# Side-chain replacements in a nanobody directed at a Rieske domain

The site on this Rieske domain-containing protein from Pseudomonadota poses a mixed chemical problem. Largely made of loops, it places nonpolar side chains beside basic residues and exposed backbone, so a binder must cover greasy surface without leaving polar groups unpaired.

Target sequence: MPLVDVCAVESIAPGGSLAVRAGGHDIALFNVDGALHAIENSCIHAGAALAGGKLCGRIVACPAHGWKFDVTTGALAIAPSIAVRKFAVEIVDGRVLVATGDAV

Starting nanobody: QVQLVESGGGSVQAGGSLRLSCAASGVTLEDFDVGWFRQAPGKQREFVAAITDYNDYTYYADSVKGRFTITRDNAKNTMYLQMDSLKPEDTAVYYCNAVYFSGDDKPDRYWGQGTQVTVSS

Here is the predicted structure of the unmutated complex.
Amino acid sequence: MPLVDVCAVESIAPGGSLAVRAGGHDIALFNVDGALHAIENSCIHAGAALAGGKLCGRIVACPAHGWKFDVTTGALAIAPSIAVRKFAVEIVDGRVLVATGDAV
Amino acid sequence: QVQLVESGGGSVQAGGSLRLSCAASGVTLEDFDVGWFRQAPGKQREFVAAITDYNDYTYYADSVKGRFTITRDNAKNTMYLQMDSLKPEDTAVYYCNAVYFSGDDKPDRYWGQGTQVTVSS
Repeated sequence: MPLVDVCAVESIAPGGSLAVRAGGHDIALFNVDGALHAIENSCIHAGAALAGGKLCGRIVACPAHGWKFDVTTGALAIAPSIAVRKFAVEIVDGRVLVATGDAV
Repeated sequence: QVQLVESGGGSVQAGGSLRLSCAASGVTLEDFDVGWFRQAPGKQREFVAAITDYNDYTYYADSVKGRFTITRDNAKNTMYLQMDSLKPEDTAVYYCNAVYFSGDDKPDRYWGQGTQVTVSS
């Protein structure tokens, strides 16, 4: 599974987020108390970006529509069976790597 | 104390309509994400529809899209589910659900007792 180097770990402060593109996906990275999580950067309703939404603990509110997602799982908070895609994250030598699945 | 009370369930022939209500007390529903879930016998509870706090955006499960309409009347502190073109597959106990996000990562979640909907072919 290919890992894509997307940013320095320092680019995302605790409580912060960053939108990146990797492997043909729009990805939102969130820093929850020093742990990085990556989910699809697309709210379920109209595809609005989730990066830059208000993050309270692990819950981000979509800035366009107010839908709340758990960034650690990608799940819609009111209905956890509904989720945006979650991407695996690794940190190597201060770099954030995201597993985007196969683009082979 | 928080209570969510569903009403409006019953039996109806396929193709018919029902309107479910969820009246809230002890909370102001405007501040909540609110939704409807259903559970058929022997199945897991599944999502039906939801409406966001404050800005009232709606989201529907694919199986009900175009047939069901969720609304919220903040003045009556009540949420509704209008169910049209009902099918036998819609037979379930319907639950209302409300979730409050207070700024921590442990949201408060409340459920109603459920109301039975039975659709006969």

Residues are numbered sequentially along each chain, without an antibody numbering scheme. All structures and binding changes are computed, and none is confirmed by measurement. Each design alters the binder and is compared with the working design, the best one so far.

## 1. Thr52Asn

Thr52, in the binder's CDR2 loop, rests against target Trp67. With Thr52Asn, predicted binding improves, and the replacement is carried forward. Asn52 keeps that contact and hydrogen-bonds to the backbone of target His65, while binder Tyr57 also meets Trp67. The amide probably reaches a backbone partner that the shorter threonine cannot.

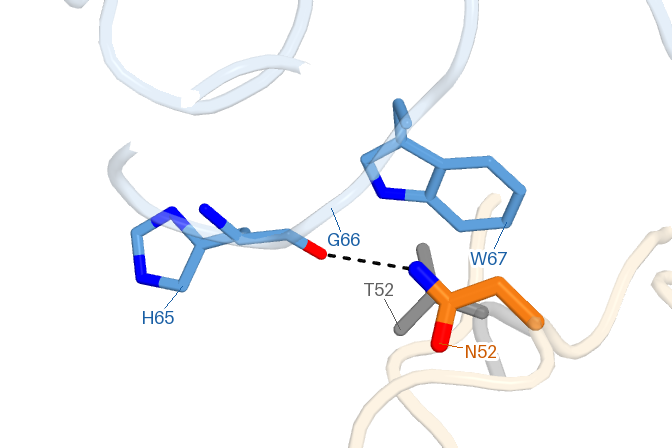
Thr52Asn beside target His65, Gly66 and Trp67, with the old side chain gray, the new one orange and target residues blue. Only one of the repeated predictions is pictured each time, with dashes for its possible hydrogen bonds; some don't hold up in repeat predictions, and the text doesn't count them.

## 2. Val34Met and Val99Leu

Val34 in CDR1 grazes target Ile78, and Val99 in CDR3 packs against it. The expectation is that Val34Met with Val99Leu strengthens binding, and both join the working design. Met34 remains peripheral, whereas Leu99 covers target Ala77 as well as Ile78. Leucine's extra reach is a plausible cause, although this pairing does not isolate it.

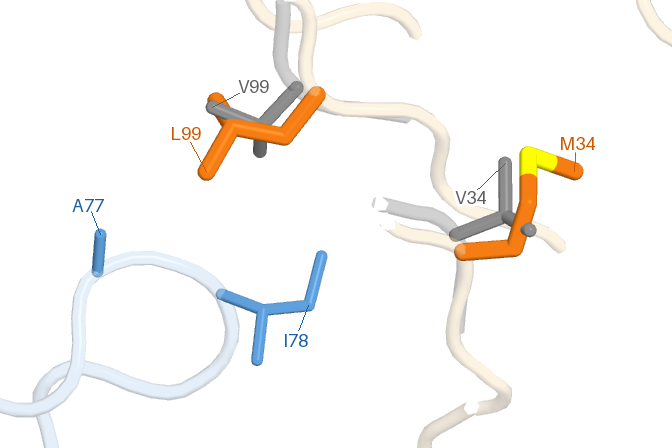
Val99Leu and Val34Met near target Ala77 and Ile78.

## 3. Phe32Tyr and Met34Val

In CDR1, Phe32 has no persistent target contact and Met34 only brushes target Ile78. The predicted effect of these replacements is to leave affinity about the same, so neither is kept. Tyr32 stays off the target and Val34 remains marginal, suggesting that methionine contributed little to the preceding gain.

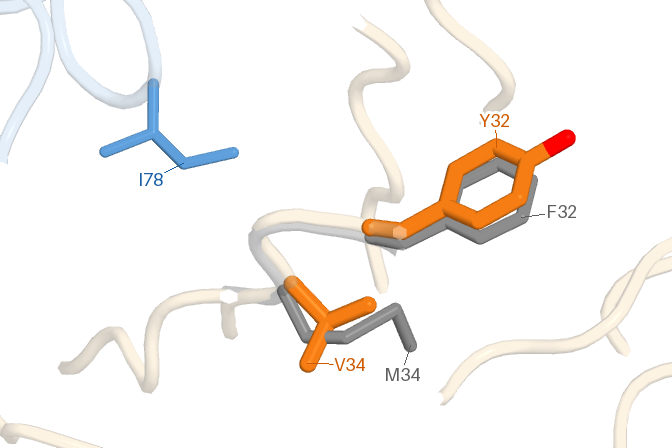
Met34Val and Phe32Tyr with target Ile78.

## 4. Glu30Arg and Arg109Gln

Glu30 in CDR1 makes no lasting contact, while Arg109 in CDR3 hydrogen-bonds to the backbone of target Ala77 and Ile78. Following both replacements, the modelled complex is about equally stable, and the working design stands. Neither new residue engages the target. The arginine's bonds appear dispensable here, perhaps because water can satisfy the same backbone groups.

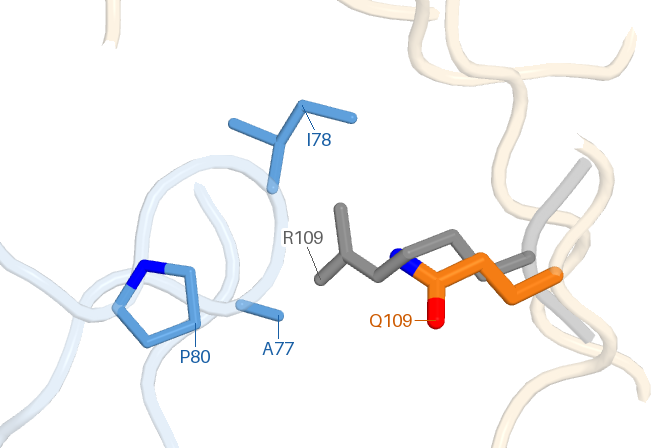
Arg109Gln near target Ala77, Ile78 and Pro80.

## 5. Asp53Lys and Phe101Trp

Asp53 in CDR2 forms a salt bridge with target Lys68, and Phe101 in CDR3 lies against target Ile59, Lys68 and Ala77. With Asp53Lys and Phe101Trp, computed binding weakens, and the pair is discarded. Lys53 puts a positive charge near Lys68 in place of the bridge. Trp101 trades Ala77 for target Cys56 and Ala61. Charge repulsion is a likely cost, though the larger ring may contribute.

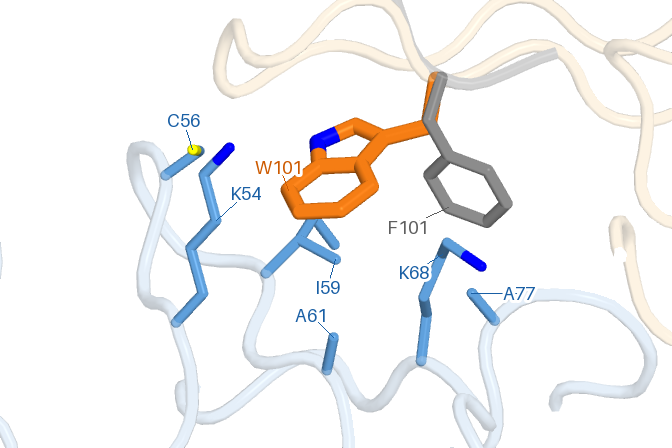
Phe101Trp among target Cys56, Ile59, Ala61, Lys68 and Ala77.

## 6. Asp33Pro and Leu99Phe

Asp33 in CDR1 pairs with target Lys68 and touches target Ile78, while Leu99 covers target Ala77 and Ile78. These replacements are expected to weaken binding greatly and are dropped. Pro33 keeps the Ile78 contact but cannot form a salt bridge. Phe99 adds target Ile59, while binder Phe101 loses Ala77. Lost charge pairing, proline's backbone constraint and aromatic crowding could each be responsible.

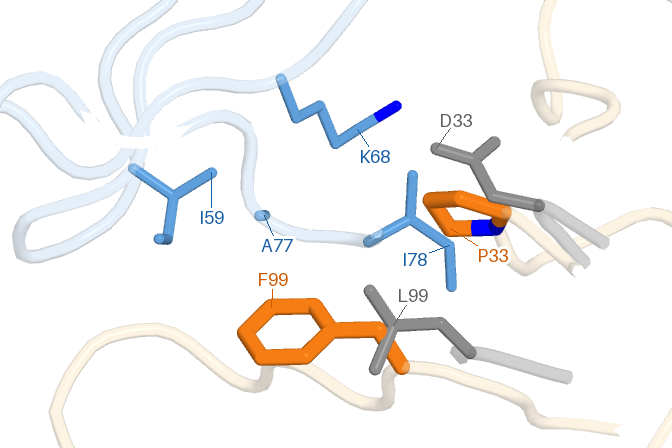
Leu99Phe and Asp33Pro near target Ile59, Lys68, Ala77 and Ile78.

## 7. Gly35Val and Ala50Phe

Gly35 in CDR1 lies at the fringe of target Ile78, and Ala50 in CDR2 sits against target Trp67 and Ile78. The predicted effect of enlarging both is a steep fall in affinity, so neither is retained. Val35 meets Ile78, and Phe50 keeps alanine's partners. Several contacts appear elsewhere, but binder Tyr59 loses target Ile44 and binder Phe101 loses target Ala77. The added bulk probably pushes the surfaces out of register.

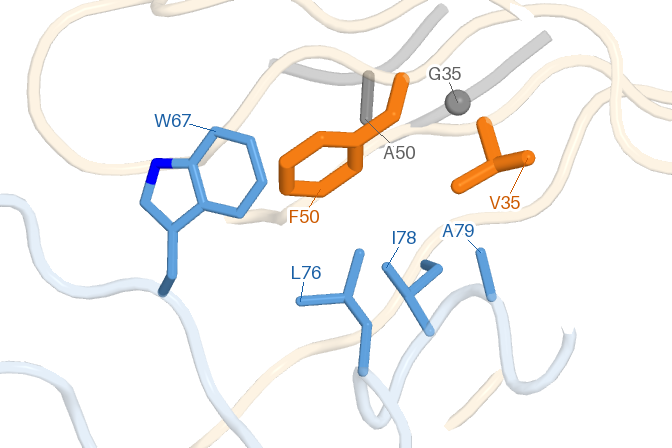
Ala50Phe and Gly35Val near target Trp67, Ile78 and Ala79.

## 8. Gly35Ile and Tyr59Ile

Gly35 scarcely reaches target Ile78, while Tyr59 in CDR2 spans target Ile44, Trp67 and Ile82. Following these replacements, the modelled complex is less stable, and both are set aside. Ile35 presses on Ile78, and the binder's new Ile59 exchanges Ile82 for target His45. Binder Phe47 gains Ile78, but binder Ala50 loses it and framework Phe37 loses target Ala79. A branched residue at 35 may again disturb its neighbors, although removing the tyrosine ring could also matter.

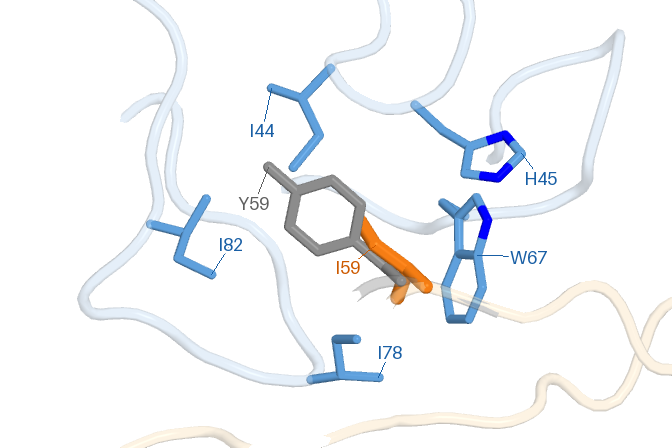
Tyr59Ile among target Ile44, His45, Trp67, Ile78 and Ile82.

## 9. Asp33Trp and Tyr54Val

Asp33 contacts target Lys68 and Ile78, and Tyr54 in CDR2 lies over target His65 and Gly66. With Asp33Trp and Tyr54Val, predicted binding weakens sharply, and the pair is rejected. The model cannot place this binder reliably, so its contacts are unknown. Exchanging a small, charge-paired residue for a bulky indole is one possible cause.

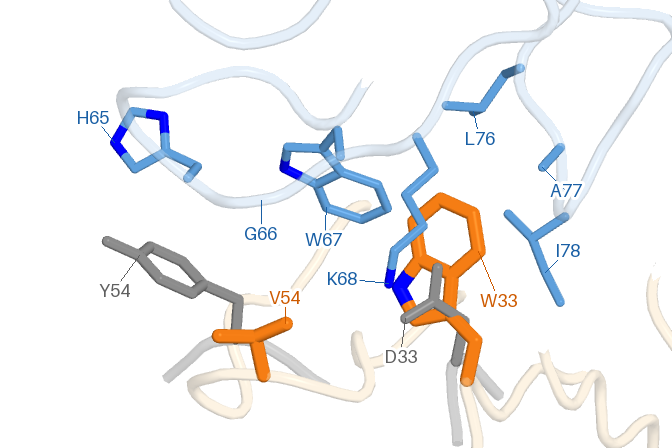
Asp33Trp and Tyr54Val with target His65, Gly66, Trp67, Lys68 and Ile78.

## 10. Tyr100Ser and Pro107Glu

Tyr100 and Pro107, both in CDR3, have no stable contact with the target. The calculation indicates that replacing them strengthens binding, and both changes enter the working design. Ser100 remains off the target, and Glu107 just reaches target Arg58. Binder Asp105, already salt-bridged to Arg58, gains hydrogen bonds to it involving the backbone of each residue. The loop may settle more closely, helped by the added negative charge, but neither replacement can be credited alone.

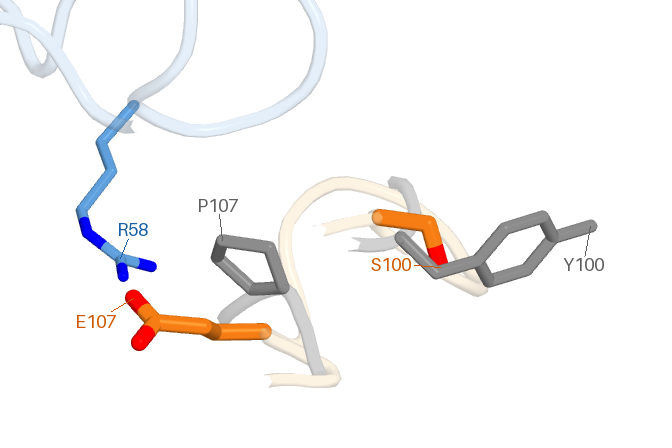
Pro107Glu and Tyr100Ser near target Arg58.

## 11. Asp108Tyr and Arg109Gln

Asp108 in CDR3 has no regular target partner, and Arg109 bonds to the backbone of target Ala77 and Ile78. The computed effect of this pair is to lower affinity, so it is not adopted. Neither new residue holds the target. Binder Glu107 gains a salt bridge to target Arg58, but binder Asp105 loses its backbone's hydrogen bond to that residue. Because Arg109Gln was tolerated in design 4, Asp108Tyr or the altered loop context may explain the difference.

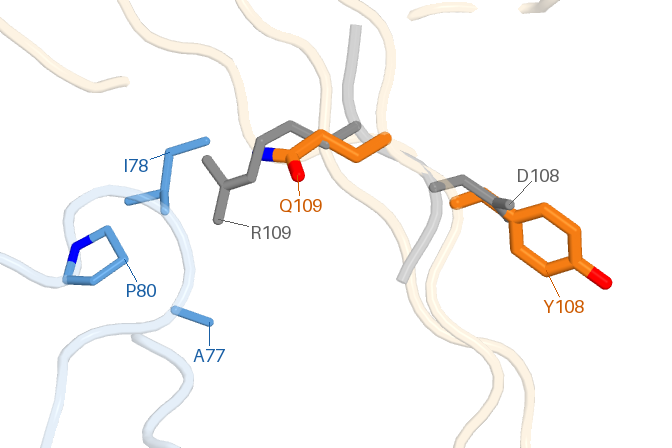
Arg109Gln and Asp108Tyr near target Ala77, Ile78 and Pro80.

## 12. Asp53Ser and Phe101Asn

Asp53 pairs with target Lys68, while Phe101 covers target Ile59, Lys68 and Ala77. Following these replacements, the complex is predicted to be less stable, and neither is kept. Ser53 hardly reaches Lys68. Asn101 hydrogen-bonds to it but leaves Ile59 and Ala77, and binder Asp105 loses contacts with target Gly57 and Arg58. One neutral hydrogen bond seems a poor exchange for a salt bridge and aromatic packing.

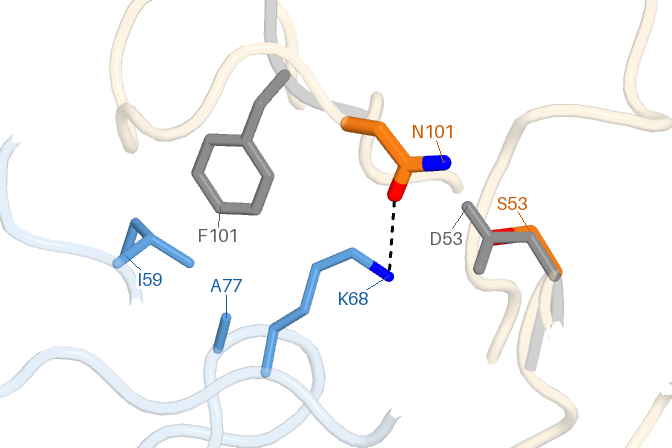
Phe101Asn and Asp53Ser near target Ile59, Lys68 and Ala77.

## 13. Asn52Tyr

Asn52 bonds to the backbone of target His65 and rests on target Trp67. With Asn52Tyr, modelled binding weakens greatly, so asparagine stays. Tyr52 retains Trp67 but loses the hydrogen bond, and new contacts from binder Tyr57 and Glu107 do not compensate. The ring is probably too large for a position suited to a compact amide.

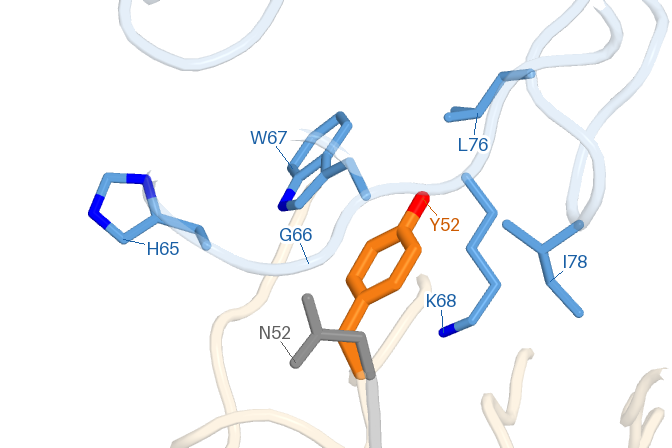
Asn52Tyr near target His65, Gly66 and Trp67.

## 14. Tyr54Glu

Tyr54 lies against target His65 and Gly66. The expectation is that Tyr54Glu leaves binding essentially unchanged, and the working design keeps tyrosine. Glu54 touches only Gly66, which suggests that the ring's contact with His65 adds little.

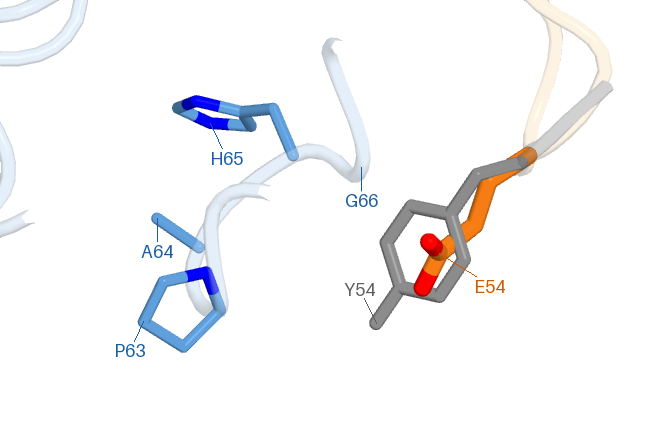
Tyr54Glu beside target Pro63, Ala64, His65 and Gly66.

## 15. Thr58Gly and Asp105Asn

Thr58 in CDR2 skims target His45 and Trp67. Asp105 touches target Gly57 and holds target Arg58 through a salt bridge and hydrogen bonds. The predicted effect of replacing both is lower affinity, and the pair is discarded. Gly58 stays marginal, while Asn105 leaves Arg58, bonds to the backbone of target Cys56 and meets target Gly57 and Ile59. The lost charge is the likelier cause, though glycine may also loosen CDR2.

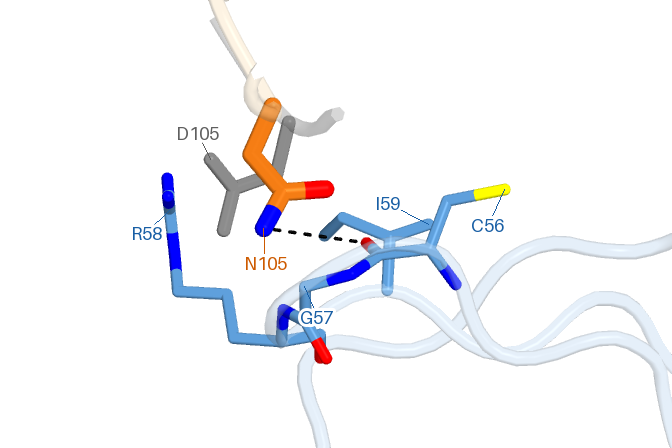
Asp105Asn near target Cys56, Gly57, Arg58 and Ile59.

## 16. Leu99Phe and Asp104Phe

Leu99 covers target Ala77 and Ile78, while Asp104 in CDR3 brushes target Cys56 and Gly57. Following these replacements, the computed complex is less stable, and both are dropped. Phe99 keeps only Ala77, and Phe104 finds no partner. Binder Phe101 moves from target Lys68 and Ala77 toward target Arg58. Phe101 also lost Ala77 in design 6, suggesting that a ring at 99 crowds it, although neither design isolates that effect.

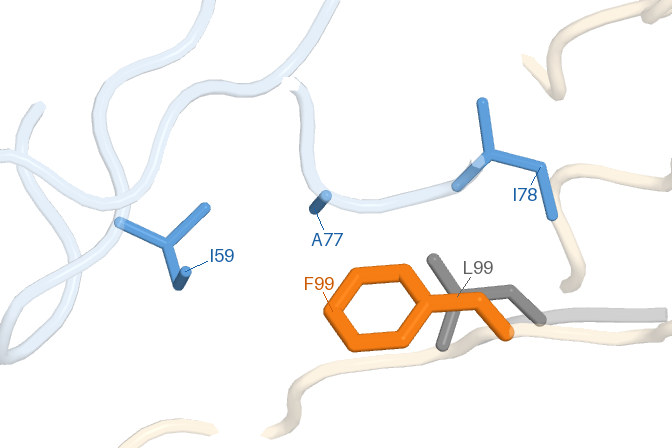
Leu99Phe near target Ile59, Ala77 and Ile78.

## 17. Tyr54Gln and Asp105Leu

Tyr54 touches target His65 and Gly66, and Asp105 lies against target Gly57 while gripping target Arg58. With Tyr54Gln and Asp105Leu, predicted binding weakens, so neither is carried forward. Gln54 keeps only Gly66, much like the tolerated glutamate. Leu105 makes only glancing contacts and cannot pair with arginine, making it the more probable source of the loss.

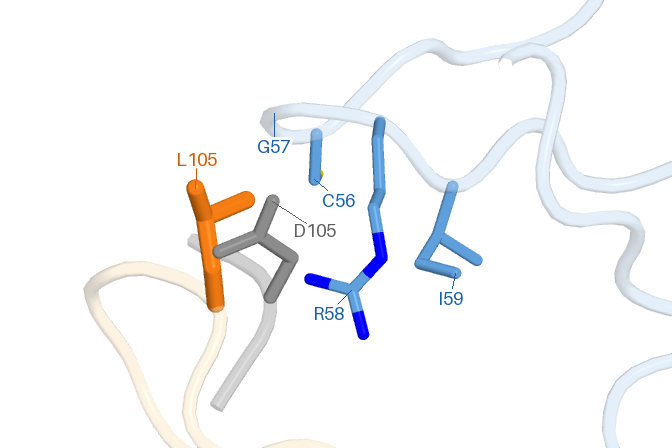
Asp105Leu near target Cys56, Gly57, Arg58 and Ile59.

## 18. Asn52Glu

Asn52 combines a hydrogen bond to the target His65 backbone with packing against target Trp67. Asn52Glu is expected to weaken binding and is not retained. Glu52 touches both residues without the hydrogen bond, and binder Tyr54 loses target His65 and Gly66. The longer carboxylate side chain normally cannot donate a hydrogen bond, which may explain the result.

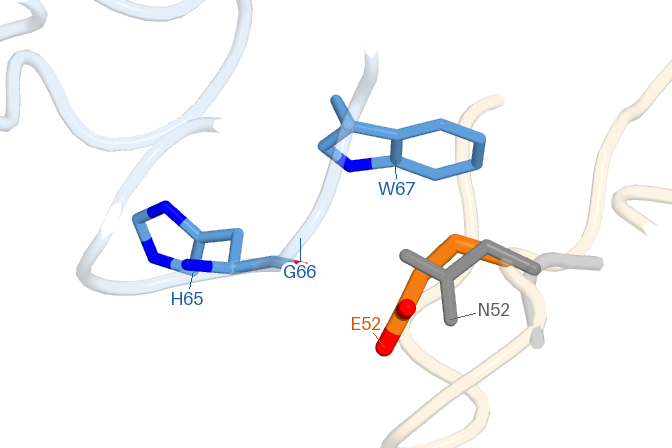
Asn52Glu near target His65, Gly66 and Trp67.

## 19. Leu99Val

Leu99 contacts target Ala77 and Ile78. The modelled effect of restoring valine is to lower affinity, so leucine stays. Val99 reaches only Ile78, and binder Phe101 loses target Lys68. This single replacement supports the inference that leucine's length fills the space and helps position Phe101.

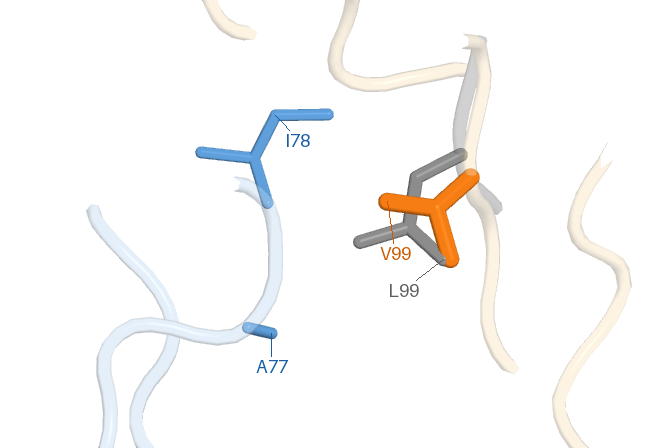
Leu99Val beside target Ala77 and Ile78.

## The resulting nanobody

The best overall is design 10, carrying Val34Met, Thr52Asn, Val99Leu, Tyr100Ser and Pro107Glu. It is predicted to bind far better than the starting nanobody, and its interface is modelled with confidence.

Final sequence: QVQLVESGGGSVQAGGSLRLSCAASGVTLEDFDMGWFRQAPGKQREFVAAINDYNDYTYYADSVKGRFTITRDNAKNTMYLQMDSLKPEDTAVYYCNALSFSGDDKEDRYWGQGTQVTVSS

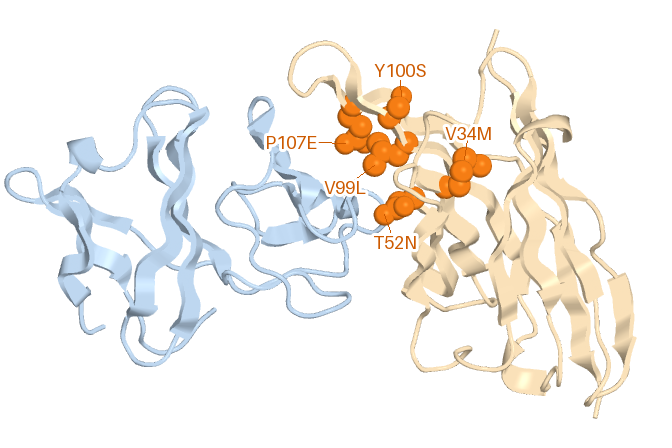
The final complex, with the target pale blue, the binder pale orange and side chains that differ from the start as orange spheres.

## What the predictions favor

The clearest preferences, each isolated by single replacements, are asparagine at binder position 52, for the target His65 backbone, and leucine at 99, for target Ala77 and Ile78.

Paired replacements point, less directly, to acidic residues facing the target's basic ones: Asp33 and Asp53 for target Lys68, and Asp105 for target Arg58. Ser100 and Glu107 are favored as a pair. Nonpolar cover comes from binder Phe101, over target Ile59 and Ala77, and binder Tyr59, over target Ile44, Trp67 and Ile82. Binder Tyr57 and the untested framework residues Phe37 and Phe47 extend that cover. Binder positions 30, 32, 34 and 54 appear more tolerant.

The predictions argue against removing those acids, placing a positive charge beside target Lys68, using tyrosine or glutamate at binder position 52, or putting phenylalanine at 99. They also favor keeping binder Gly35 and Ala50 small, since around target Trp67 and Ile78 a close fit seems to matter more than added bulk.